The target is ribonuclease VapC.

Target sequence: MKPILLDTDVLSHYLNNESTTVLYAEKYIQEFRQLSISIITHYEVLNGLYYRDARRRLIVFEKFTALHQILPLTLESVEISARIFADLRQTGRPIGHTDTLIAGVAMANGMQLATNNTAHFERIEGLELVNWTK

Starting binder sequence: MLSEEEKKRREYRRLYRQALILLWNAYGKLDEAGSTEPLDVEVFELDPKKYSEEDLEILYRILREIIEEVERVFAEEQARRQ

This is the structural model for those sequences.
Amino acid sequence: MKPILLDTDVLSHYLNNESTTVLYAEKYIQEFRQLSISIITHYEVLNGLYYRDARRRLIVFEKFTALHQILPLTLESVEISARIFADLRQTGRPIGHTDTLIAGVAMANGMQLATNNTAHFERIEGLELVNWTK
Amino acid sequence: MLSEEEKKRREYRRLYRQALILLWNAYGKLDEAGSTEPLDVEVFELDPKKYSEEDLEILYRILREIIEEVERVFAEEQARRQ
Repeated sequence: MKPILLDTDVLSHYLNNESTTVLYAEKYIQEFRQLSISIITHYEVLNGLYYRDARRRLIVFEKFTALHQILPLTLESVEISARIFADLRQTGRPIGHTDTLIAGVAMANGMQLATNNTAHFERIEGLELVNWTK
Repeated sequence: MLSEEEKKRREYRRLYRQALILLWNAYGKLDEAGSTEPLDVEVFELDPKKYSEEDLEILYRILREIIEEVERVFAEEQARRQ
């Protein structure tokens, strides 16, 4: 099994105890010992928690992320993301900045991306997708 | 294969992850209801990276208590909506 980066939606399903997502995540942890998310996903979750003033969930999230890997943006990942964004814009099929940044992190680290948003990410050449919904 | 001690360490960390998921969902329900009532968070005093048999027994007890507290919260929410 190759290492896998979770997008924000898949992480949300995991935390919300969606049974299929939890099954795949726990199977992944049996091999890799931890989950991996990008710093972009970390930001997106924190943004929602701060907006709702969800202080109790913030504590839970901090304990959760301490168990897992948070991958940073790097010069390499940003260069990959910028290429993806420019190419898709030139072909009239843009996707959001956060999606391209997450894809760049996955590709810079040689990782597959777990996502339920295949319509966006399937446009990215060289990015391997996995489906944790079955 | 895995030693018995390593199997116990992995089970302890799995139970810890499960406790966090249960708390995440319970606090989500409490936040939606506008409640500021805390749940017992003894689990936050444990270190998932440091295993002992005593800590495993404590975690089993904590999980039972969290499940009971979540069920109570859901039952009280249902009663208010009826």

All structures and binding effects described here are computed predictions, not measurements.

What do V70I and Q78E do to the starting binder, when neither Val70 nor Gln78, in its second helix, steadily touches the target?

Prediction: The variant is a better predicted binder. Neither new residue makes a steady contact, so the contacts leave the gain unexplained. It becomes the reference, the best design so far, which each variant is built on and compared with.

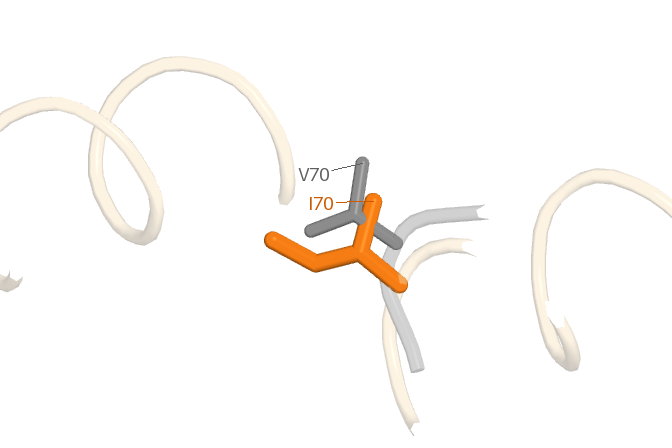
V70I, with no target residue near enough to draw; close-ups show old side chains in gray, new ones in orange and target residues in blue. Throughout, dashed lines are the polar contacts of just the one model drawn; the text counts only contacts that most of the models share.

How do R10K, R17Q, L20Y and G28D fare in the binder's first helix? Arg10 lies against the target's Arg33, Arg17 pairs with its Glu26 and touches its Ile29, Leu20 rests on its Val60, Lys63 and Phe64, and Gly28 grazes its Arg57.

Prediction: The variant is predicted to bind far worse, with no reliable placement on the target. Losing the Arg17 salt bridge or crowding position 28 could be responsible.

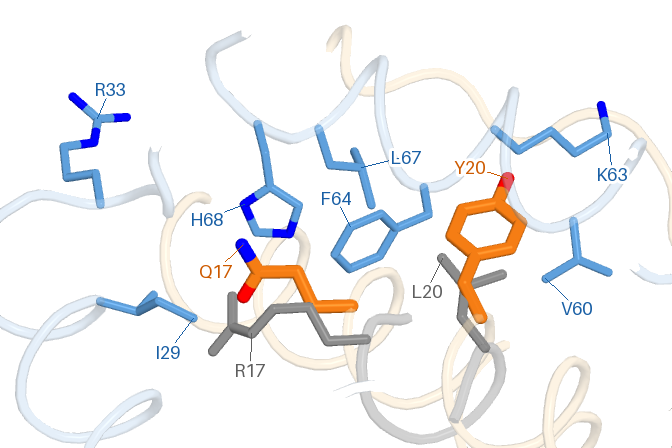
R17Q and L20Y near the target's Ile29, Val60, Lys63 and Phe64.

What about I21W, N25L and F44L? Ile21 touches the target's Tyr14 and Asn17, Asn25 hydrogen-bonds to its Leu15 backbone, and Phe44, in the binder's loop, covers its Ile59, Val60 and Lys63.

Prediction: This is a poorer predicted binder. Trp21 loses the target's Tyr14, and Leu44 packs only against its Ile59, though it adds a backbone hydrogen bond with its Lys63. Leu25 cannot supply asparagine's side-chain hydrogen bond, which may contribute.

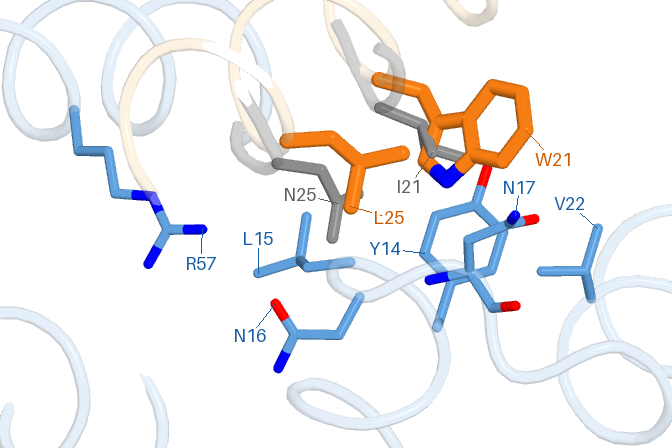
I21W and N25L beside the target's Tyr14, Leu15, Asn16 and Asn17.

What happens with W24Q and G28E? Trp24 nestles among the target's Leu15, Leu49, Arg57 and Val60, hydrogen-bonding to its Asn16 and, through backbone, its Arg57. Gly28 skims that arginine.

Prediction: Predicted binding is far worse, and no dependable pose emerges. Glutamine probably cannot fill the largely nonpolar space around the tryptophan, though Glu28 may also interfere.

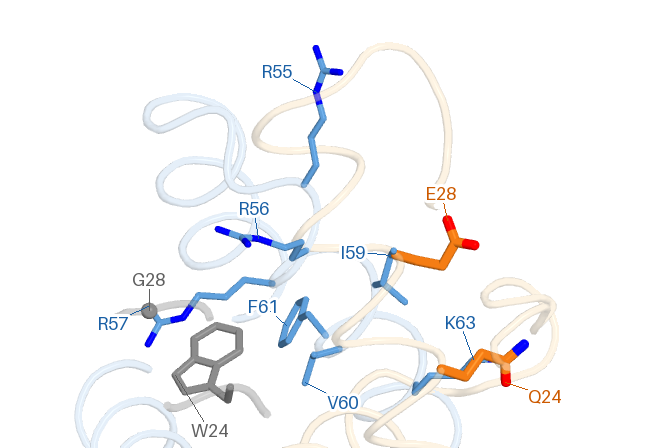
W24Q and G28E, overlaid on the reference pose, near the target's Arg57, Val60 and Phe61.

How does the binder respond to Y27W and K49Y? Tyr27 leans on the target's Arg56 and Val60, while the loop's Lys49 hydrogen-bonds to the target's Ala66 backbone.

Prediction: It is predicted to bind worse. Trp27 keeps both partners, but Tyr49 trades the hydrogen bond for contact with the target's Leu67, and the binder's Arg13 nears the target's like-charged Arg33. Either shift might be costly.

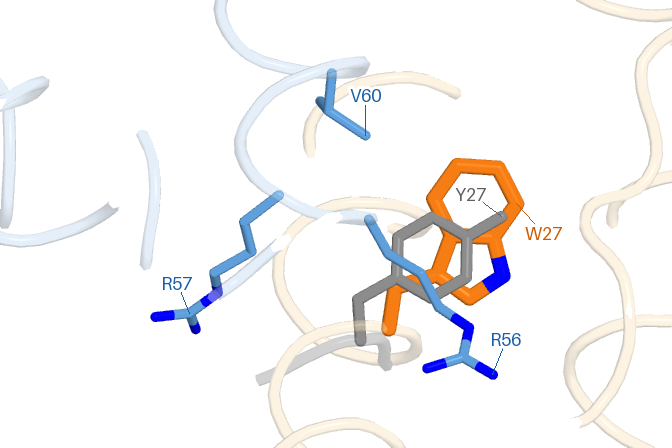
Y27W with the target's Arg56, Arg57 and Val60.

Suppose L20K, W24L, Y27F and K49H come together. Leu20, Trp24 and Tyr27 all touch the target's Val60, and Lys49 bonds to its Ala66 backbone. What follows?

Prediction: A far poorer predicted binder results, with no trustworthy pose. Putting a charge at 20 and shrinking residue 24 plausibly disrupts the nonpolar center of the interface.

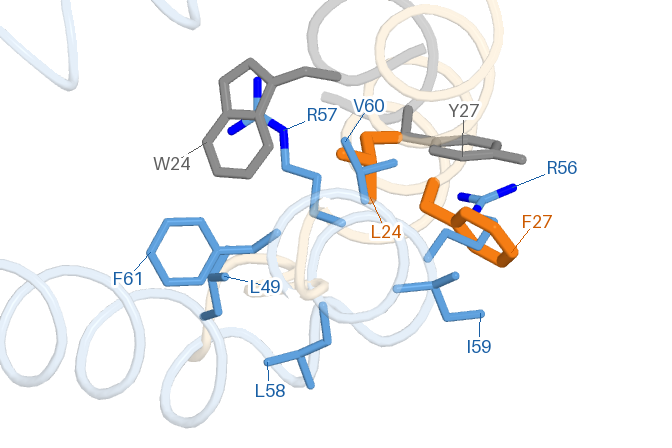
W24L and Y27F, overlaid on the reference pose, near the target's Leu49, Arg56 and Val60.

What comes of I21D, Y27Q, G28Q and K49V? Ile21 meets the target's Tyr14 and Asn17, Tyr27 its Arg56 and Val60, Gly28 just reaches its Arg57, and Lys49 bonds to its Ala66.

Prediction: This variant is predicted to bind much worse and cannot be placed with confidence. Polar replacements at 21 and 27 likely sacrifice nonpolar packing.

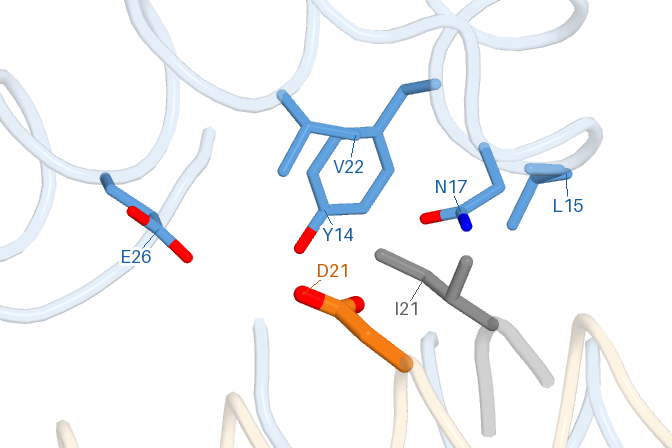
I21D near the target's Tyr14, Leu15 and Asn17.

And I21L, S35G, F44L and K49R? Ile21 sits by the target's Tyr14 and Asn17. Along the loop, Ser35 makes a backbone hydrogen bond with the target's Arg56, Phe44 covers its Ile59, Val60 and Lys63, and Lys49 bonds to its Ala66.

Prediction: The variant is a far poorer predicted binder. Leu21 exchanges the target's Asn17 for its Leu15, Leu44 packs less widely, and Arg49 keeps its bond. Binder residues 35 and 37 both release the target's Arg56, perhaps because glycine loosens the loop.

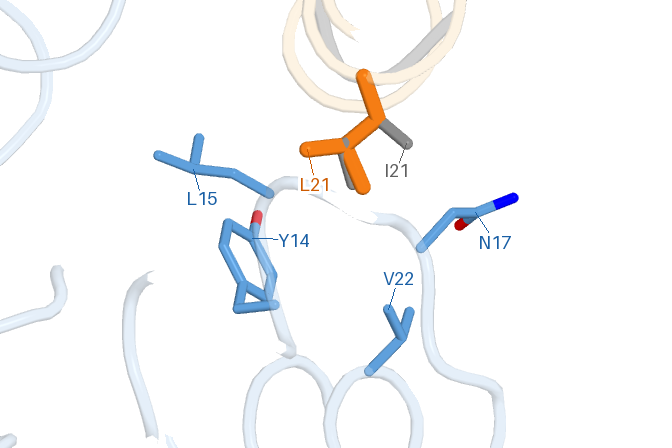
I21L beside the target's Tyr14, Leu15 and Asn17.

Where do R10Y, R17Y, Y27E and D31N lead? Arg10 touches the target's Arg33, Arg17 pairs with its Glu26, and Tyr27 and Asp31 engage its Arg56 by packing and by charge, respectively.

Prediction: It is predicted to bind far worse, without a credible pose. Removing those salt bridges along with the ring at 27 may be the cause.

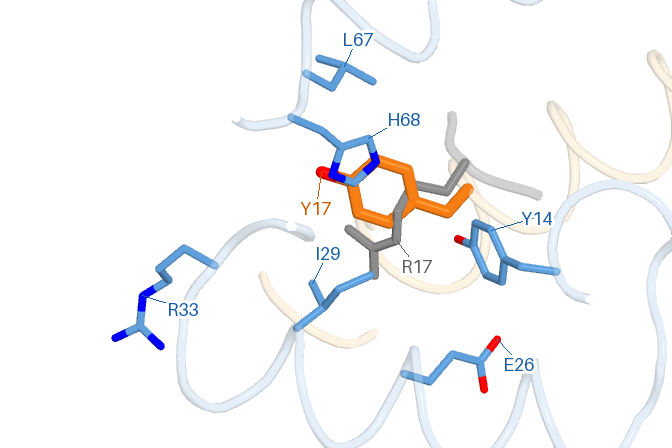
R17Y near the target's Tyr14, Glu26 and Ile29.

What is the effect of R14H, L20Y and F44M? Arg14 brushes the target's Glu26, Leu20 rests on its Val60, Lys63 and Phe64, and Phe44 covers its Ile59, Val60 and Lys63.

Prediction: This variant is predicted to bind better and becomes the reference. His14 and Met44 lack steady contacts, while Tyr20 trades the target's Val60 for its Leu67. The binder's Leu23 now meets the target's Val60, and its Ile66 and Glu69 engage the target's Lys63. The second helix seems to take over from the loop, which may explain the gain. Evidently L20Y can be tolerated.

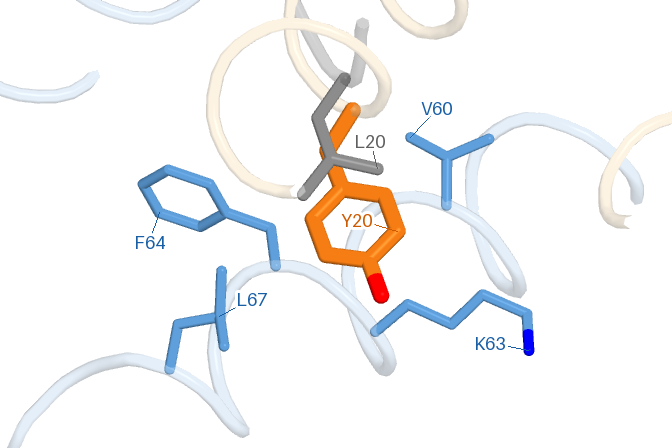
L20Y with the target's Val60, Lys63, Phe64 and Leu67.

How do L23F, W24Y, D31Q and T36W turn out? Leu23 touches the target's Val60, and Trp24 sits among its Leu15, Leu49, Arg57 and Phe61. Asp31 grazes its Ala54 and Arg57, and Thr36 its Arg56.

Prediction: Predicted binding is much worse. The binder adopts a different pose, with Tyr24 against the target's Leu73, Thr74, Leu75 and Val78. Every replacement of Trp24 so far accompanies loss of the original pose, suggesting that it is an anchor.

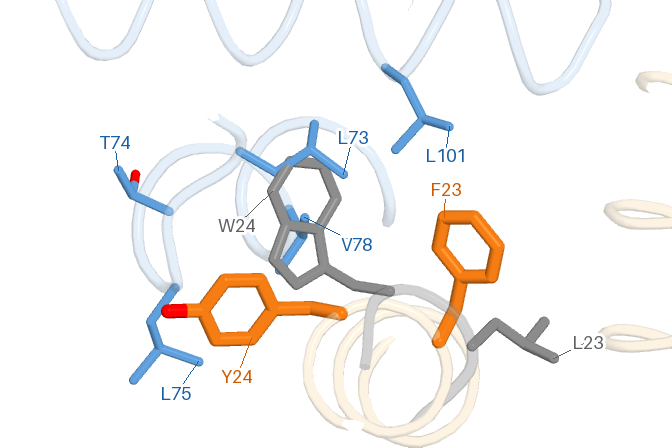
W24Y and L23F near the target's Leu73, Leu75 and Leu101, with the reference overlaid on the variant's pose.

What do Y27L and E69R bring? Tyr27 lies across the target's Arg56 and Val60, and Glu69 forms a salt bridge with its Lys63.

Prediction: They give a far poorer predicted binder. Leu27 no longer reaches the target's Val60, Arg69 has no steady partner, and the binder's Ile66 and Ile70 lose contacts. Reversing the charge that faces a lysine plausibly pushes the second helix away.

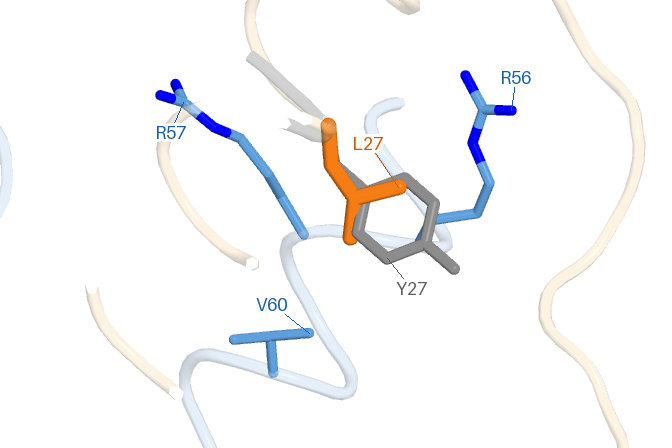
Y27L with the target's Arg56, Arg57 and Val60.

How about L23I, L39F and I66V? Leu23 contacts the target's Val60, Leu39 skims its Arg56, and Ile66 presses on its Lys63.

Prediction: The variant is predicted to bind far worse. Ile23 scarcely reaches the target's Val60, Phe39 and Val66 make no steady contact, and the binder's Glu77 loses its salt bridge with the target's Arg55. Isoleucine, which branches near the backbone, may fit position 23 poorly.

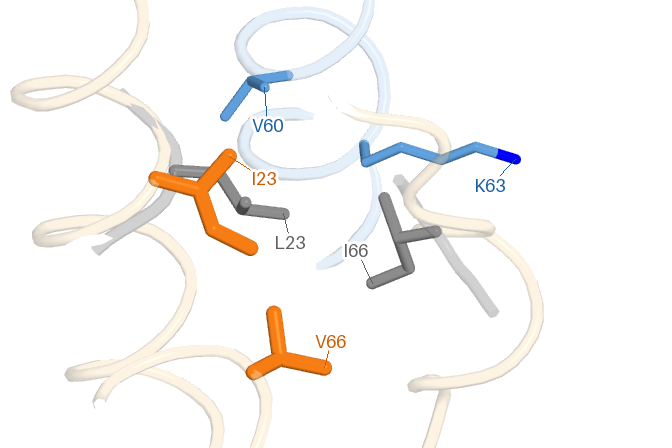
L23I and I66V with the target's Val60 and Lys63.

What follows from F74Y and R81Y in the second helix? Phe74 lies on the target's Arg55 and Arg56, while Arg81 pairs with its Asp53 but also sits against its like-charged Arg55.

Prediction: Predicted binding is essentially unchanged, so the reference stays. Tyr74 keeps both partners and Tyr81 has none. Losing an attraction and a repulsion together may roughly cancel.

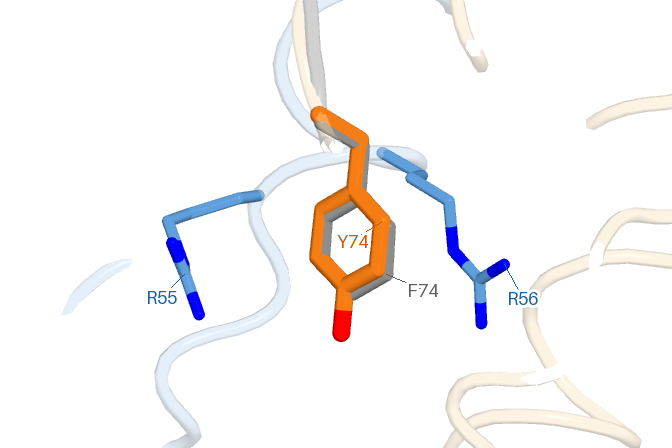
F74Y with the target's Arg55 and Arg56.

What if R17T joins L23I? Arg17 pairs with the target's Glu26 and touches its Ile29, and Leu23 meets its Val60.

Prediction: This is a much poorer predicted binder. Ile23 keeps its contact, and Thr17 finds the target's Tyr14, Phe64 and His68. However, the salt bridge with the target's Glu26 disappears, as does the binder's hold on the target's Lys63 through Ile66 and Glu69. The new contacts apparently cannot compensate.

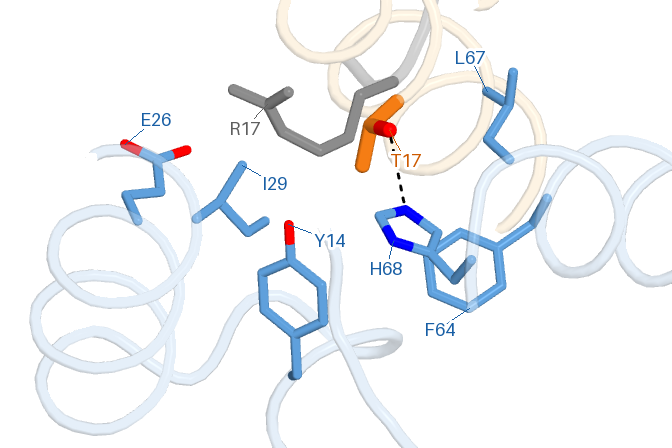
R17T among the target's Tyr14, Glu26, Phe64 and His68.

How do Y16I, I21L, N25K and Y27D play out? Tyr16 brushes the target's Leu67, Ile21 touches its Tyr14 and Asn17, Asn25 bonds to its Leu15 backbone, and Tyr27 rests on its Arg56 and Val60.

Prediction: The variant is predicted to bind far worse, and its placement is uncertain. Charges at 25 and 27 probably substitute poorly for a fitted hydrogen bond and a ring.

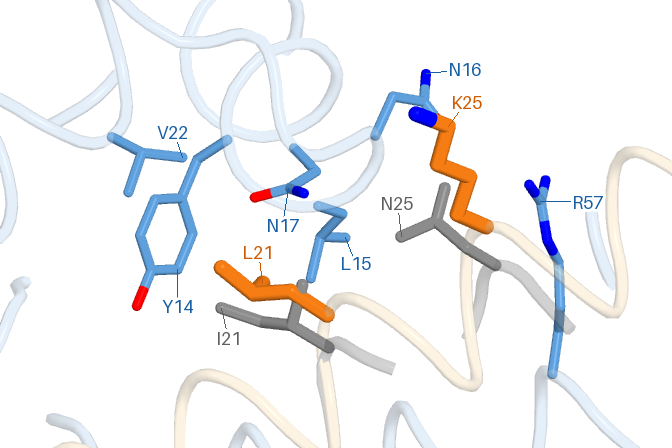
I21L and N25K near the target's Tyr14, Leu15, Asn16 and Asn17.

What results from D31S, L39R and E77D? Asp31 lightly touches the target's Ala54 and Arg57, Leu39 grazes its Arg56, and Glu77 pairs with its Arg55.

Prediction: A poorer predicted binder emerges. Asp77 keeps the salt bridge, but Ser31 and Arg39 lack steady contacts, and the binder's Ser35 and Glu37 lose their backbone hydrogen bonds with the target's Arg56. An added positive charge near that arginine may displace the loop.

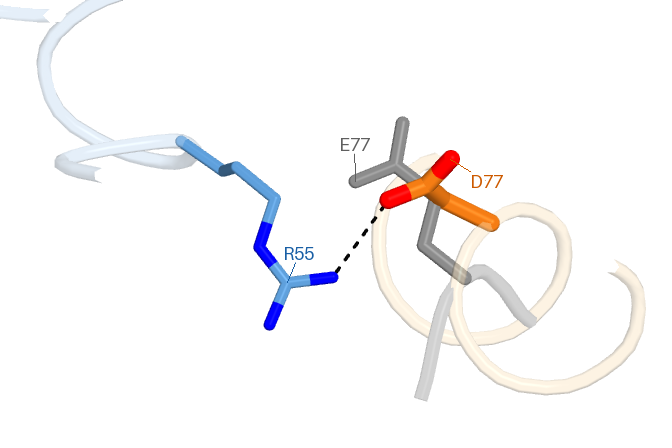
E77D with the target's Arg55.

What do Y20L, E37S, I66V and F74Y do together? Tyr20 touches the target's Lys63, Phe64 and Leu67, Glu37 makes a backbone hydrogen bond with its Arg56, Ile66 meets its Lys63, and Phe74 lies on its Arg55 and Arg56.

Prediction: This variant is a better predicted binder and becomes the reference. Leu20 trades the target's Leu67 for its Val60, and the other edited positions keep their partners. The binder's His14, Tyr16 and Trp24 gain contacts with the target's Glu26, Leu67 and Val60, respectively. The smaller leucine may let the first helix settle closer, though no edit is tested alone.

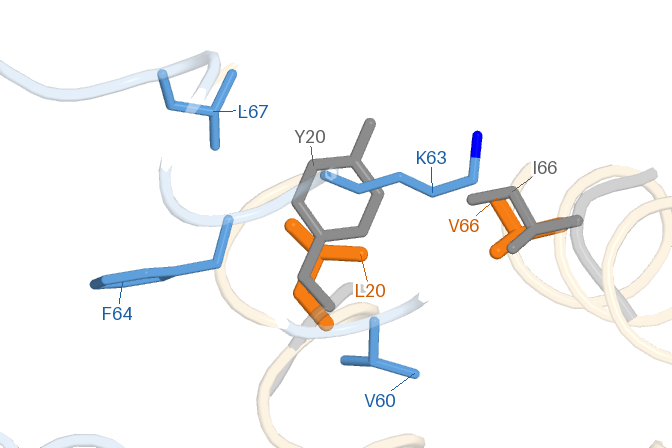
Y20L and I66V with the target's Val60, Lys63, Phe64 and Leu67.

This design is the best overall, predicted to bind far better than the start, with a confidently modelled interface. It carries R14H, E37S, F44M, I66V, V70I, F74Y and Q78E.

Final binder sequence: MLSEEEKKRREYRHLYRQALILLWNAYGKLDEAGSTSPLDVEVMELDPKKYSEEDLEILYRILREVIEEIERVYAEEEARRQ

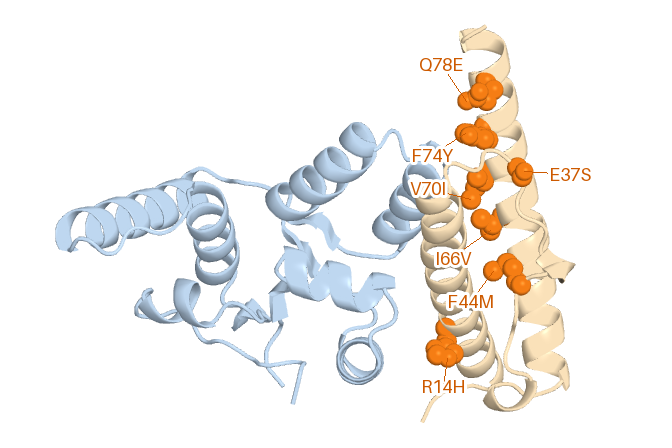
The final complex, with the target pale blue, the binder pale orange and side chains that differ from the start as orange spheres.

What does VapC want from a binder? Although edits always came in groups, the predictions favor Trp24 as an anchor, flanked by Leu20, Ile21, Leu23 and Tyr27 on the target's largely nonpolar surface around Tyr14, Leu15, Val60 and Phe64. They favor Asn25 for bonding to the target's backbone, Arg17 opposite its Glu26, and a loop whose residues 35 and 37 hold its Arg56.

In the second helix, they favor acidic residues at 69, 71, 77 and 78, facing the target's Lys63, Arg56 and Arg55, with nonpolar residues at 66, 70 and 73 and an aromatic ring at 74. They argue against replacing Trp24 or Arg17, enlarging Gly28, using isoleucine at 23, placing charges at 20, 21, 25 or 27, and adding positive charge at 39 or 69.